# Binder swaps against a Kiloniella VOC family protein

The target is a VOC family protein from Kiloniella.

Target sequence: MLEIDHLFVFVAPPKEGDTPAEAILLQEAGFVESYRRNHPGQGTTNICYCFDNAYLELLWVNDIADITSPVTRGTKLFERSQWQETNTSPFGIALRPEIPFETWDYRPSFLPTGMSIPITKTSIDAHQPFIFTSPGGQRPDHWREPKSLQQKAPIGAHTISSVSLDIPRGSPQNNDLGTLEKQGLLHLNKGSNAHKMILSLADKNGQVTHHLNLPNCRVTEAL

Starting minibinder: MSKYKEFVLAITQDKATGKYSVFLGVKNDDGTSKLKMANPPEDTFDELLEYLPDYIEDFLEAQR

A model of the two together, with the target as the first chain:
């Protein structure tokens, strides 16, 4: 069964230190950083926040030469990082185990030789979300060290129970997103002029307790 | 058609942070590989070696 493995959002690089403003907002709202990973040769780095079923990745540019390099250029990741000025999509959607869409193979230099990341052909348009696969992936609560437990202690959120995605009015039809909606993985809205994503966060009983608004990383309590 | 299934295990180190990443995959007959990057990255090689059997077990279970 197709599942969301993780979601990313491009944020601005930190002006000082190693922590972007959005991560500070999440910390103030009670989120706990699970881990960080560099993407050498892609020109990005991240902070990840794990829940039982999926994780959120804050992603930012840390090397402009790498993200604009010939290896990375075809992904449009640099264009997506400029979303505040260009209204490109800042969002990525990683799926497991495999995606049923047409793909091309992205071979960033941080991957071992012969390995690749399948990226949907609809992702060639930087105004669409970046849809790719995480084959053989496991839920964060099934990892050797379940990082999802960190969110349970301070905020009480266990799962990302639903994803709502706003696409600017007039955007071309994206059949891959339509398929994800039909399978119940996300809800699509076209009533906005901006790219937005809302994560509904549920407790251990499946009750939604918080909403996380992206790209601005504003957390609100549900009733 | 190959008479065997080929698994790939690769370990990389980020030169800037010193952290290790483990990659697991199954090689297809056309030479492409399904890829899983194990999460999270490991701080030391000794920790990686201690946890490597669990990473392999998790990968094999996900293939079923």
């Amino acid at each position: 069964m197709l599942e969301i493995d993780h979601l990313f959002v491009f944020v601005a690089p930190p002006k000082e230190g190693d922590t972007p403003a959005e991560a500070i907002l999440l910390q103030e709202a009670g989120f706990v950083e699970s881990y960080r990973r560099n993407h050498p040769g892609q020109g990005t780095t991240n902070i990840c926040y794990c829940f039982d079923n999926a994780y959120l990745e804050l992603l930012w540019v840390n090397d402009i030469a790498d993200i604009t390099s010939p290896v990375t250029r075809g992904t449009k990741l640099f264009e997506r990082s400029q979303w505040q000025e260009t209204n490109t999509s800042p969002f990525g959607i990683a799926l497991r185990p495999e995606i049923p869409f047409e793909t091309w193979d992205y071979r960033p230099s941080f991957l071992p030789t012969g390995m690749s990341i399948p990226i949907t052909k609809t992702s060639i348009d930087a105004h669409q979300p970046f849809i790719f696969t995480s084959p053989g992936g496991q839920r964060p609560d099934h990892w050797r060290e379940p990082k999802s437990l960190q969110q349970k202690a301070p905020i009480g959120a266990h799962t990302i129970s639903s994803v709502s995605l706003d696409i600017p009015r007039g955007s071309p039809q994206n059949n891959d997103l339509g398929t994800l909606e039909k399978q119940g993985l996300l809800h699509l809205n076209k009533g906005s002029n901006a790219h937005k994503m809302i994560l509904s966060l549920a407790d251990k009983n499946g009750q939604v307790t918080h909403h996380l608004n992206l790209p601005n990383c504003r957390v609100t309590e549900a009733l | 058609m190959s008479k065997y299934k080929e698994f790939v295990l690769a370990i990389t180190q980020d030169k800037a942070t010193g952290k290790y990443s483990v990659f697991l995959g199954v090689k297809n007959d056309d030479g492409t590989s399904k890829l899983k990057m194990a999460n999270p990255p490991e701080d030391t090689f000794d920790e990686l070696l201690e946890y490597l059997p669990d990473y392999i077990e998790d990968f094999l279970e996900a293939q079923r």

Every structure and outcome here is a computer prediction, with nothing measured.

## Round 1: L24M

L24M may render the binder far less potent than the starting design, our first incumbent. L24, on the binder's second strand, only grazes target M115, and with methionine there is no reliable docked pose. Such a marginal contact doesn't explain the drop, though a longer, more flexible side chain might disturb the binder's own packing.

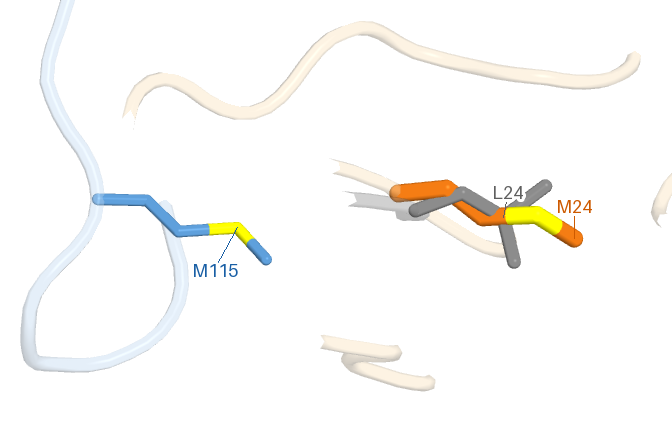
L24M near target M115, overlaid on the earlier design's pose, with the old side chain gray, the new one orange and target residues blue. These views use one predicted model apiece and draw its polar contacts as dashes; the text counts only contacts that most of the models share.

## Round 2: D14L and L35Y

Next come D14L and L35Y. Predicted verdict: a loss. On the binder's first strand, leucine gives up D14's hydrogen bond to target N38, merely resting against N38 and P40. On the third strand, L35 lies against target L111 and M115. Tyrosine keeps L111, trades M115 for I117 and P135, and bonds backbone to backbone with G136.

The pose shifts, and binder A10 loses target P112. Either the missing hydrogen bond or the bulky ring could be responsible.

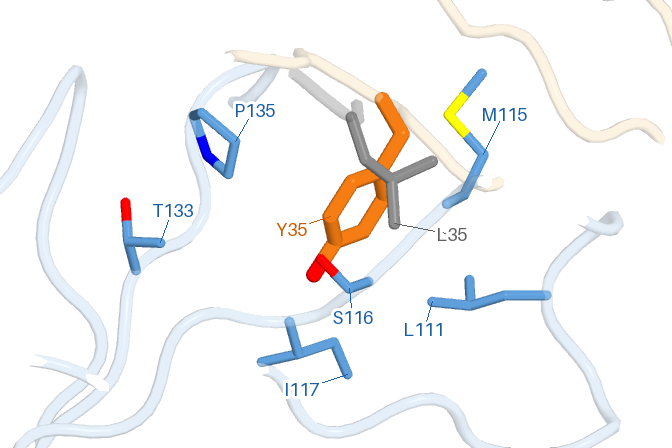
L35Y with target L111, M115, S116, I117, T133 and P135.

## Round 3: K19R and S21G

With K19R and S21G, predicted binding goes down sharply. These second-strand residues of the binder only brush target R36 and R37, respectively, and the variant has no dependable pose. Glycine tends to destabilize strands, and arginine keeps a positive charge near target arginines, but neither swap can be singled out.

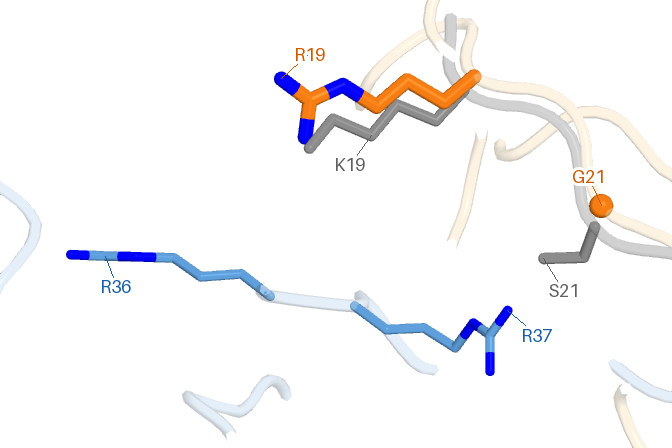
K19R and S21G near target R36 and R37, overlaid on the earlier design's pose.

## Round 4: S33D

Introduced into this binder, S33D is a predicted setback. Aspartate sits closer against target G114 and M115 than serine does on the binder's third strand, but neither neighbor offers a countercharge. Elsewhere, binder D58 gains a salt bridge to target R144, while binder N39 and Y51 lose target W143 and R144, respectively. Crowding a charge against an uncharged surface may be the cost.

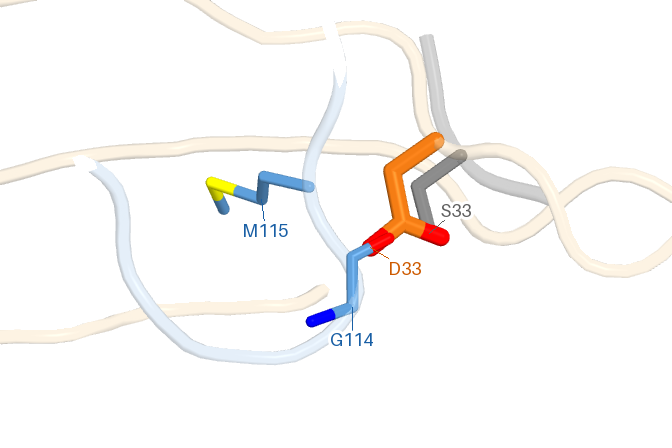
S33D with target G114 and M115.

## Round 5: A38S

The thing to know about A38S is that it strengthens the modelled interaction. In the loop after the binder's third strand, alanine hydrogen-bonds to target R37 through its backbone. Serine also bonds to R37, and brings a hydroxyl suited to that polar neighbor.

Binder S33 now pairs backbone to backbone with target S116, although binder K34 loses its salt bridge to target E98. Better strand pairing may be part of the gain. A38S joins the incumbent.

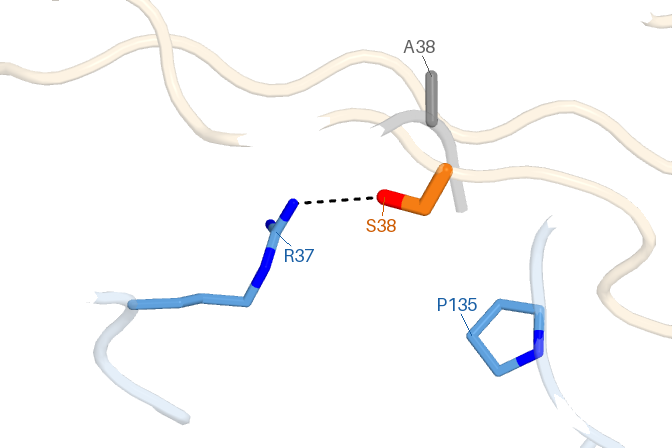
A38S with target R37 and P135.

## Round 6: D58E

D58E may leave the binder about as potent as the incumbent. On the binder's helix, D58 now touches target Q138 and forms a salt bridge with R144. The longer glutamate only skims those residues and W143, suggesting that this bridge adds little. D58 stays.

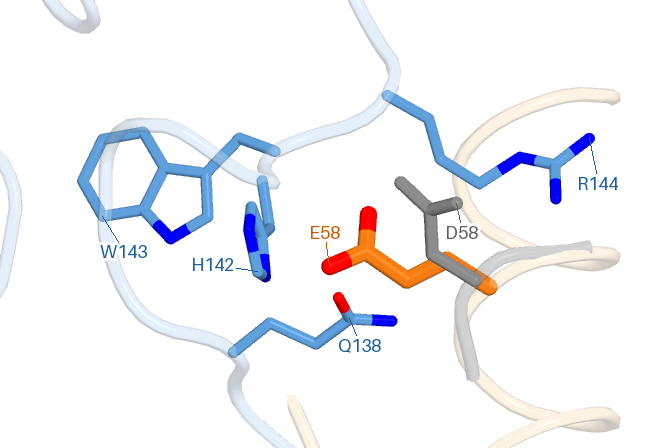
D58E with target Q138, H142, W143 and R144.

## Round 7: N39A

Now N39A. Computed verdict: neutral. In the incumbent, this binder loop residue holds target R37 through a backbone hydrogen bond, which alanine makes too. The asparagine side chain looks dispensable, but the swap isn't adopted.

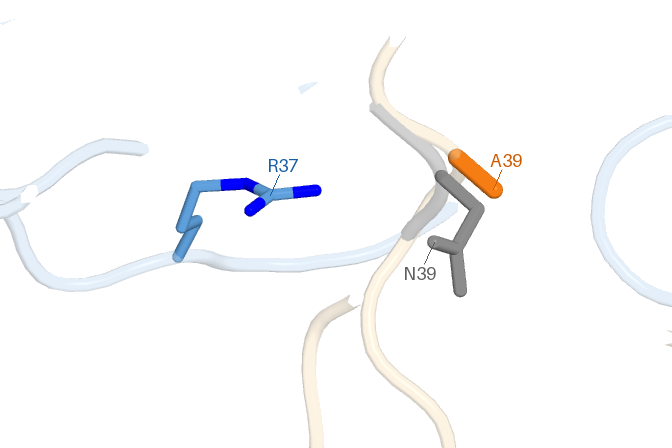
N39A with target R37.

## Round 8: L35I

A note on L35I: predicted binding goes down. Binder L35 now nestles among target L111, M115, I117 and P135 and pairs its backbone with S116. Isoleucine loses both I117 and that backbone bond. It is just as greasy but branches closer to the main chain, so shape seems to matter in this patch, as the tyrosine in round 2 may also suggest.

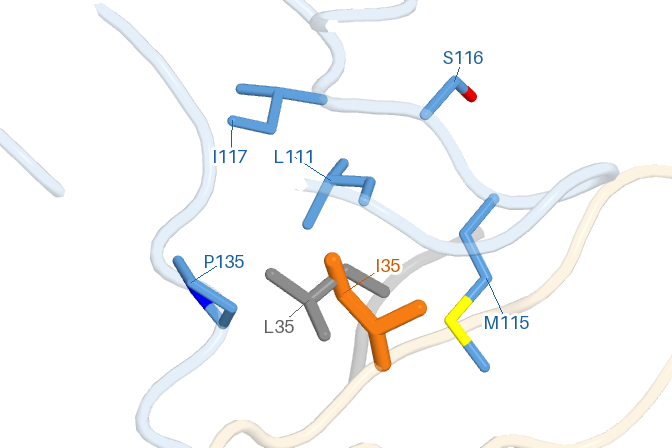
L35I with target L111, M115, S116, I117 and P135.

## Round 9: Y55K

In this binder, Y55K is a predicted improvement. Tyrosine on the binder's helix hardly reaches target E145, whereas lysine forms a salt bridge with it. Binder Y51 also settles against target R144. A flexible, positive side chain plausibly suits this acidic spot better than an aromatic ring. The incumbent now carries A38S and Y55K.

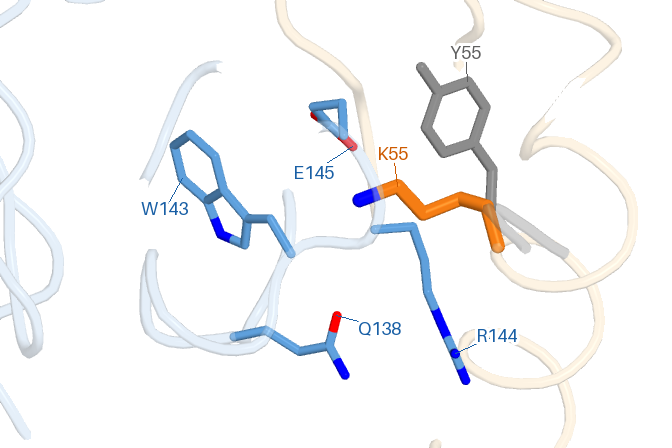
Y55K with target Q138, W143, R144 and E145.

## Round 10: K34R

K34R leaves the modelled interaction essentially alone. Binder K34, on the third strand, now has a salt bridge to target D105. Arginine preserves it and adds contact with target P118, to no clear benefit. Either positive residue appears to serve, and K34 stays.

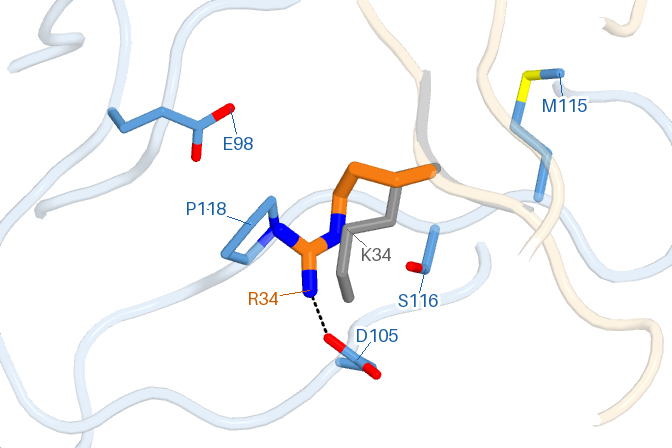
K34R with target E98, D105, M115, S116 and P118.

## Round 11: T17D and N39G

T17D plus N39G may make the binder more potent than the incumbent. Both sit in binder loops. T17 makes only glancing contact with target N38, while aspartate hydrogen-bonds to it, a natural match of carboxylate and amide. Glycine keeps the backbone bond to target R37, and binder S33 gains contact with target M115.

The new hydrogen bond is a tempting explanation, but glycine's flexibility could also help, and neither swap is tested alone. Both are carried forward.

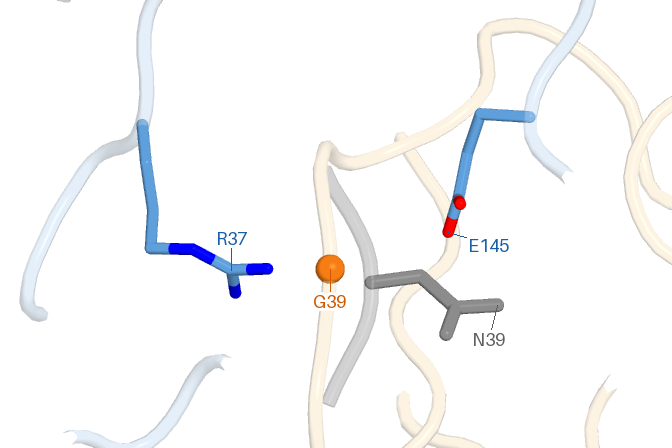
N39G with target R37 and E145.

## Round 12: S21D

On to S21D. Predicted verdict: a large loss. Binder S21 now hydrogen-bonds to target R37, and aspartate turns that into a salt bridge. However, binder G39 loses its backbone bond to the same arginine, while binder S33 and M37 lose target M115 and Q138, respectively. The carboxylate may draw R37 away from the loop, so a good-looking charge pair disrupts a better arrangement.

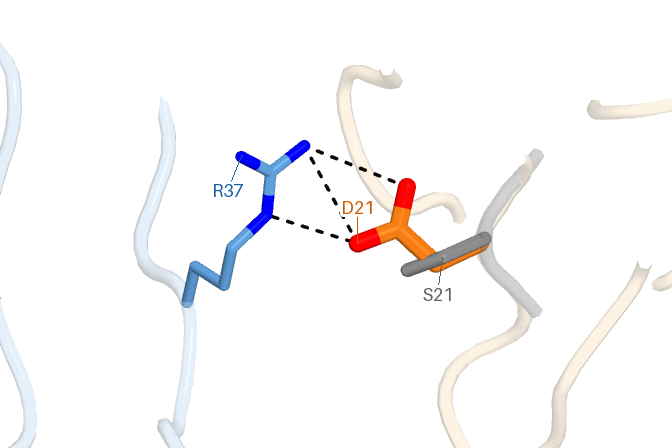
S21D with target R37.

## Round 13: F7Y and S21D

With F7Y and S21D together, computed binding goes far down. Neither ring at position 7, on the binder's first strand, makes a consistent target contact. Binder D21 again bridges to target R37, and the same contacts disappear as in round 12. S21D alone is enough for a drop like this, and F7Y doesn't rescue it.

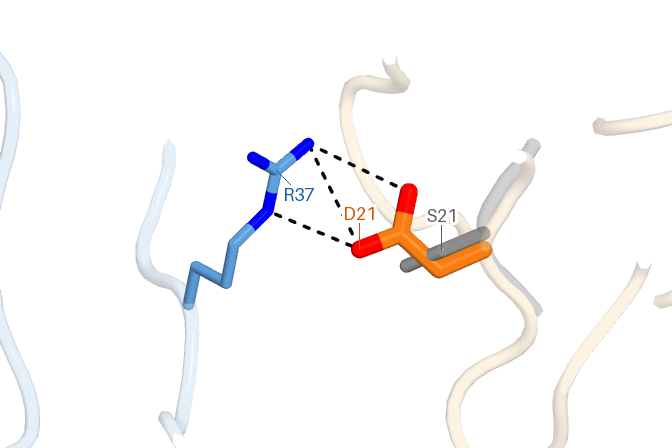
S21D with target R37, in the variant that also carries F7Y.

## Round 14: P40V and K55R

Introduced together, P40V and K55R are a large predicted setback. In the binder's loop, valine retains proline's contacts with target Y35, W143 and E145 and adds K147. On the helix, arginine retains the salt bridge to target E145. Binder S33 loses target M115, but the contacts hardly explain so big a drop. Proline may hold the loop in shape, or arginine may fit less well than lysine.

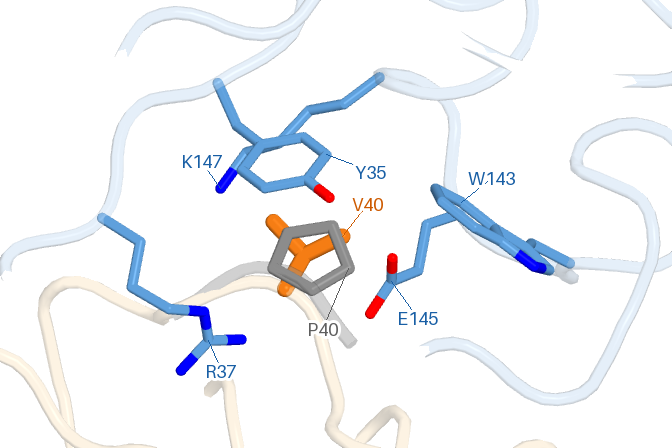
P40V with target Y35, R37, W143, E145 and K147.

## Round 15: D54P

The point about D54P is that it leaves the predicted interaction about where it was. Binder D54 leans on target R144 without a salt bridge at this stage, and proline does likewise, so the charge seems unnecessary. Proline often disrupts helices, so I'd be cautious about this tolerance. D54 stays.

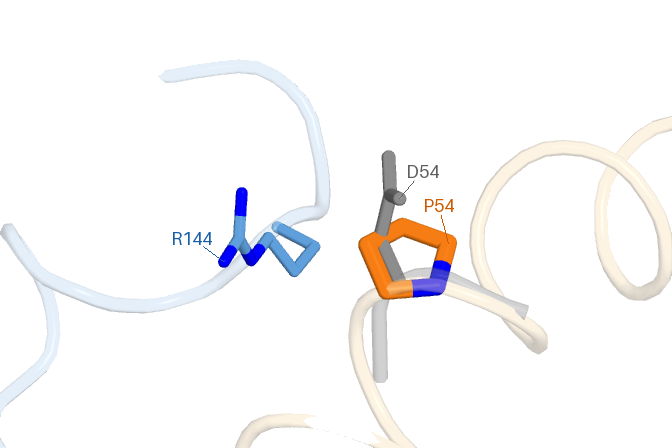
D54P with target R144.

## Round 16: P41D and D54E

P41D with D54E may render the binder less potent than the incumbent. Binder P41 lies across target Y35, R36 and R37. Aspartate drops R36 and gains a salt bridge and a backbone hydrogen bond to R37, while E54 simply keeps touching target R144.

Meanwhile, binder G39 loses its bond to R37, binder P40 loses target Y35 and W143, and binder K19 ends up near the like-charged R37. The disturbed loop makes P41D the likelier cause, though it isn't isolated.

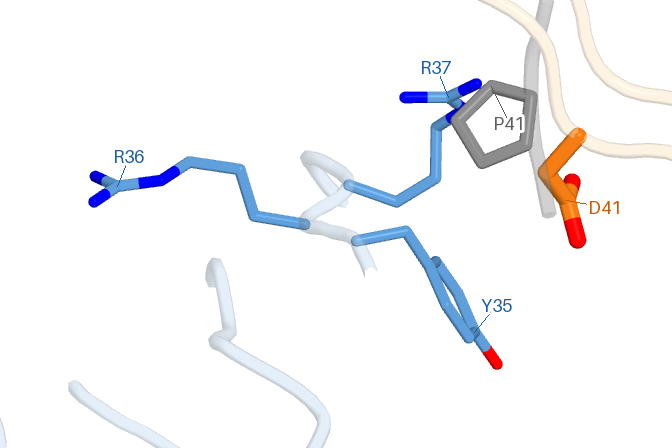
P41D with target Y35, R36 and R37.

## Round 17: D14L and D58W

Here we have D14L and D58W. Modelled verdict: a loss. Binder L14 touches target P40 but cannot make aspartate's hydrogen bond to N38. Binder W58 rests on target Q138 and forfeits the R144 salt bridge. Since round 6 loses that bridge harmlessly and round 2 also includes D14L, I suspect the leucine, although tryptophan's bulk could contribute.

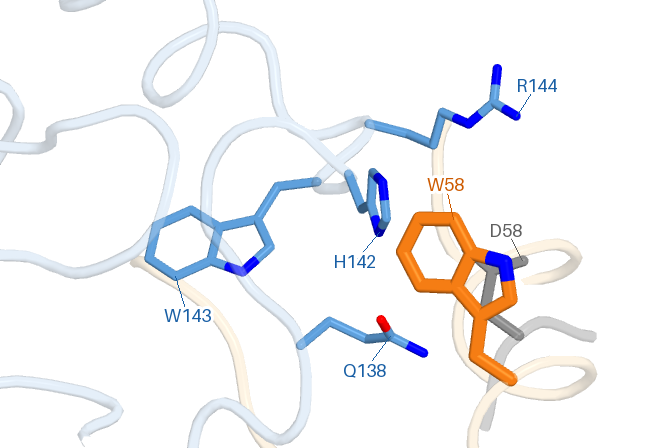
D58W with target Q138, H142, W143 and R144.

## What this target wants

The best design is the round 11 incumbent, carrying T17D, A38S, N39G and Y55K. It is predicted to bind far better than the start, with a confidently modelled interface.

Final sequence: MSKYKEFVLAITQDKADGKYSVFLGVKNDDGTSKLKMSGPPEDTFDELLEYLPDKIEDFLEAQR

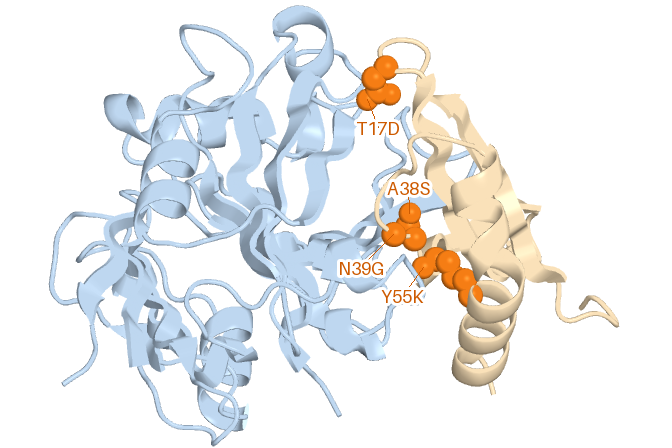
The final complex, target pale blue and binder pale orange, with side chains that differ from the start as orange spheres.

The predictions favor a hydrophobic face against target L111, P112, M115 and I117, supplied by binder V8, A10, F23 and L35, with backbone pairing from binder S33 and L35 to target S116. Leucine is the preferred shape at binder position 35.

Around target R37, they favor serine at binder position 21 and a loop of S38, G39, P40 and P41. In the final model, binder S38 bonds to the backbone of target P135, G39 uses its own backbone to hold R37, and both prolines lie against target Y35. Hydrogen-bond acceptors at binder positions 14 and 17 appear to suit target N38.

On the binder's helix, they favor lysine at 55 opposite target E145, with Y51 alongside. Positions 54 and 58 have some latitude.

They disfavor aspartate at binder positions 21 and 33, methionine at 24 and isoleucine at 35. With less certainty, because these swaps come in pairs, they also argue against replacing binder D14 or either loop proline. Above all, a new salt bridge to target R37 looks like a poor trade when it costs the binder loop its hold.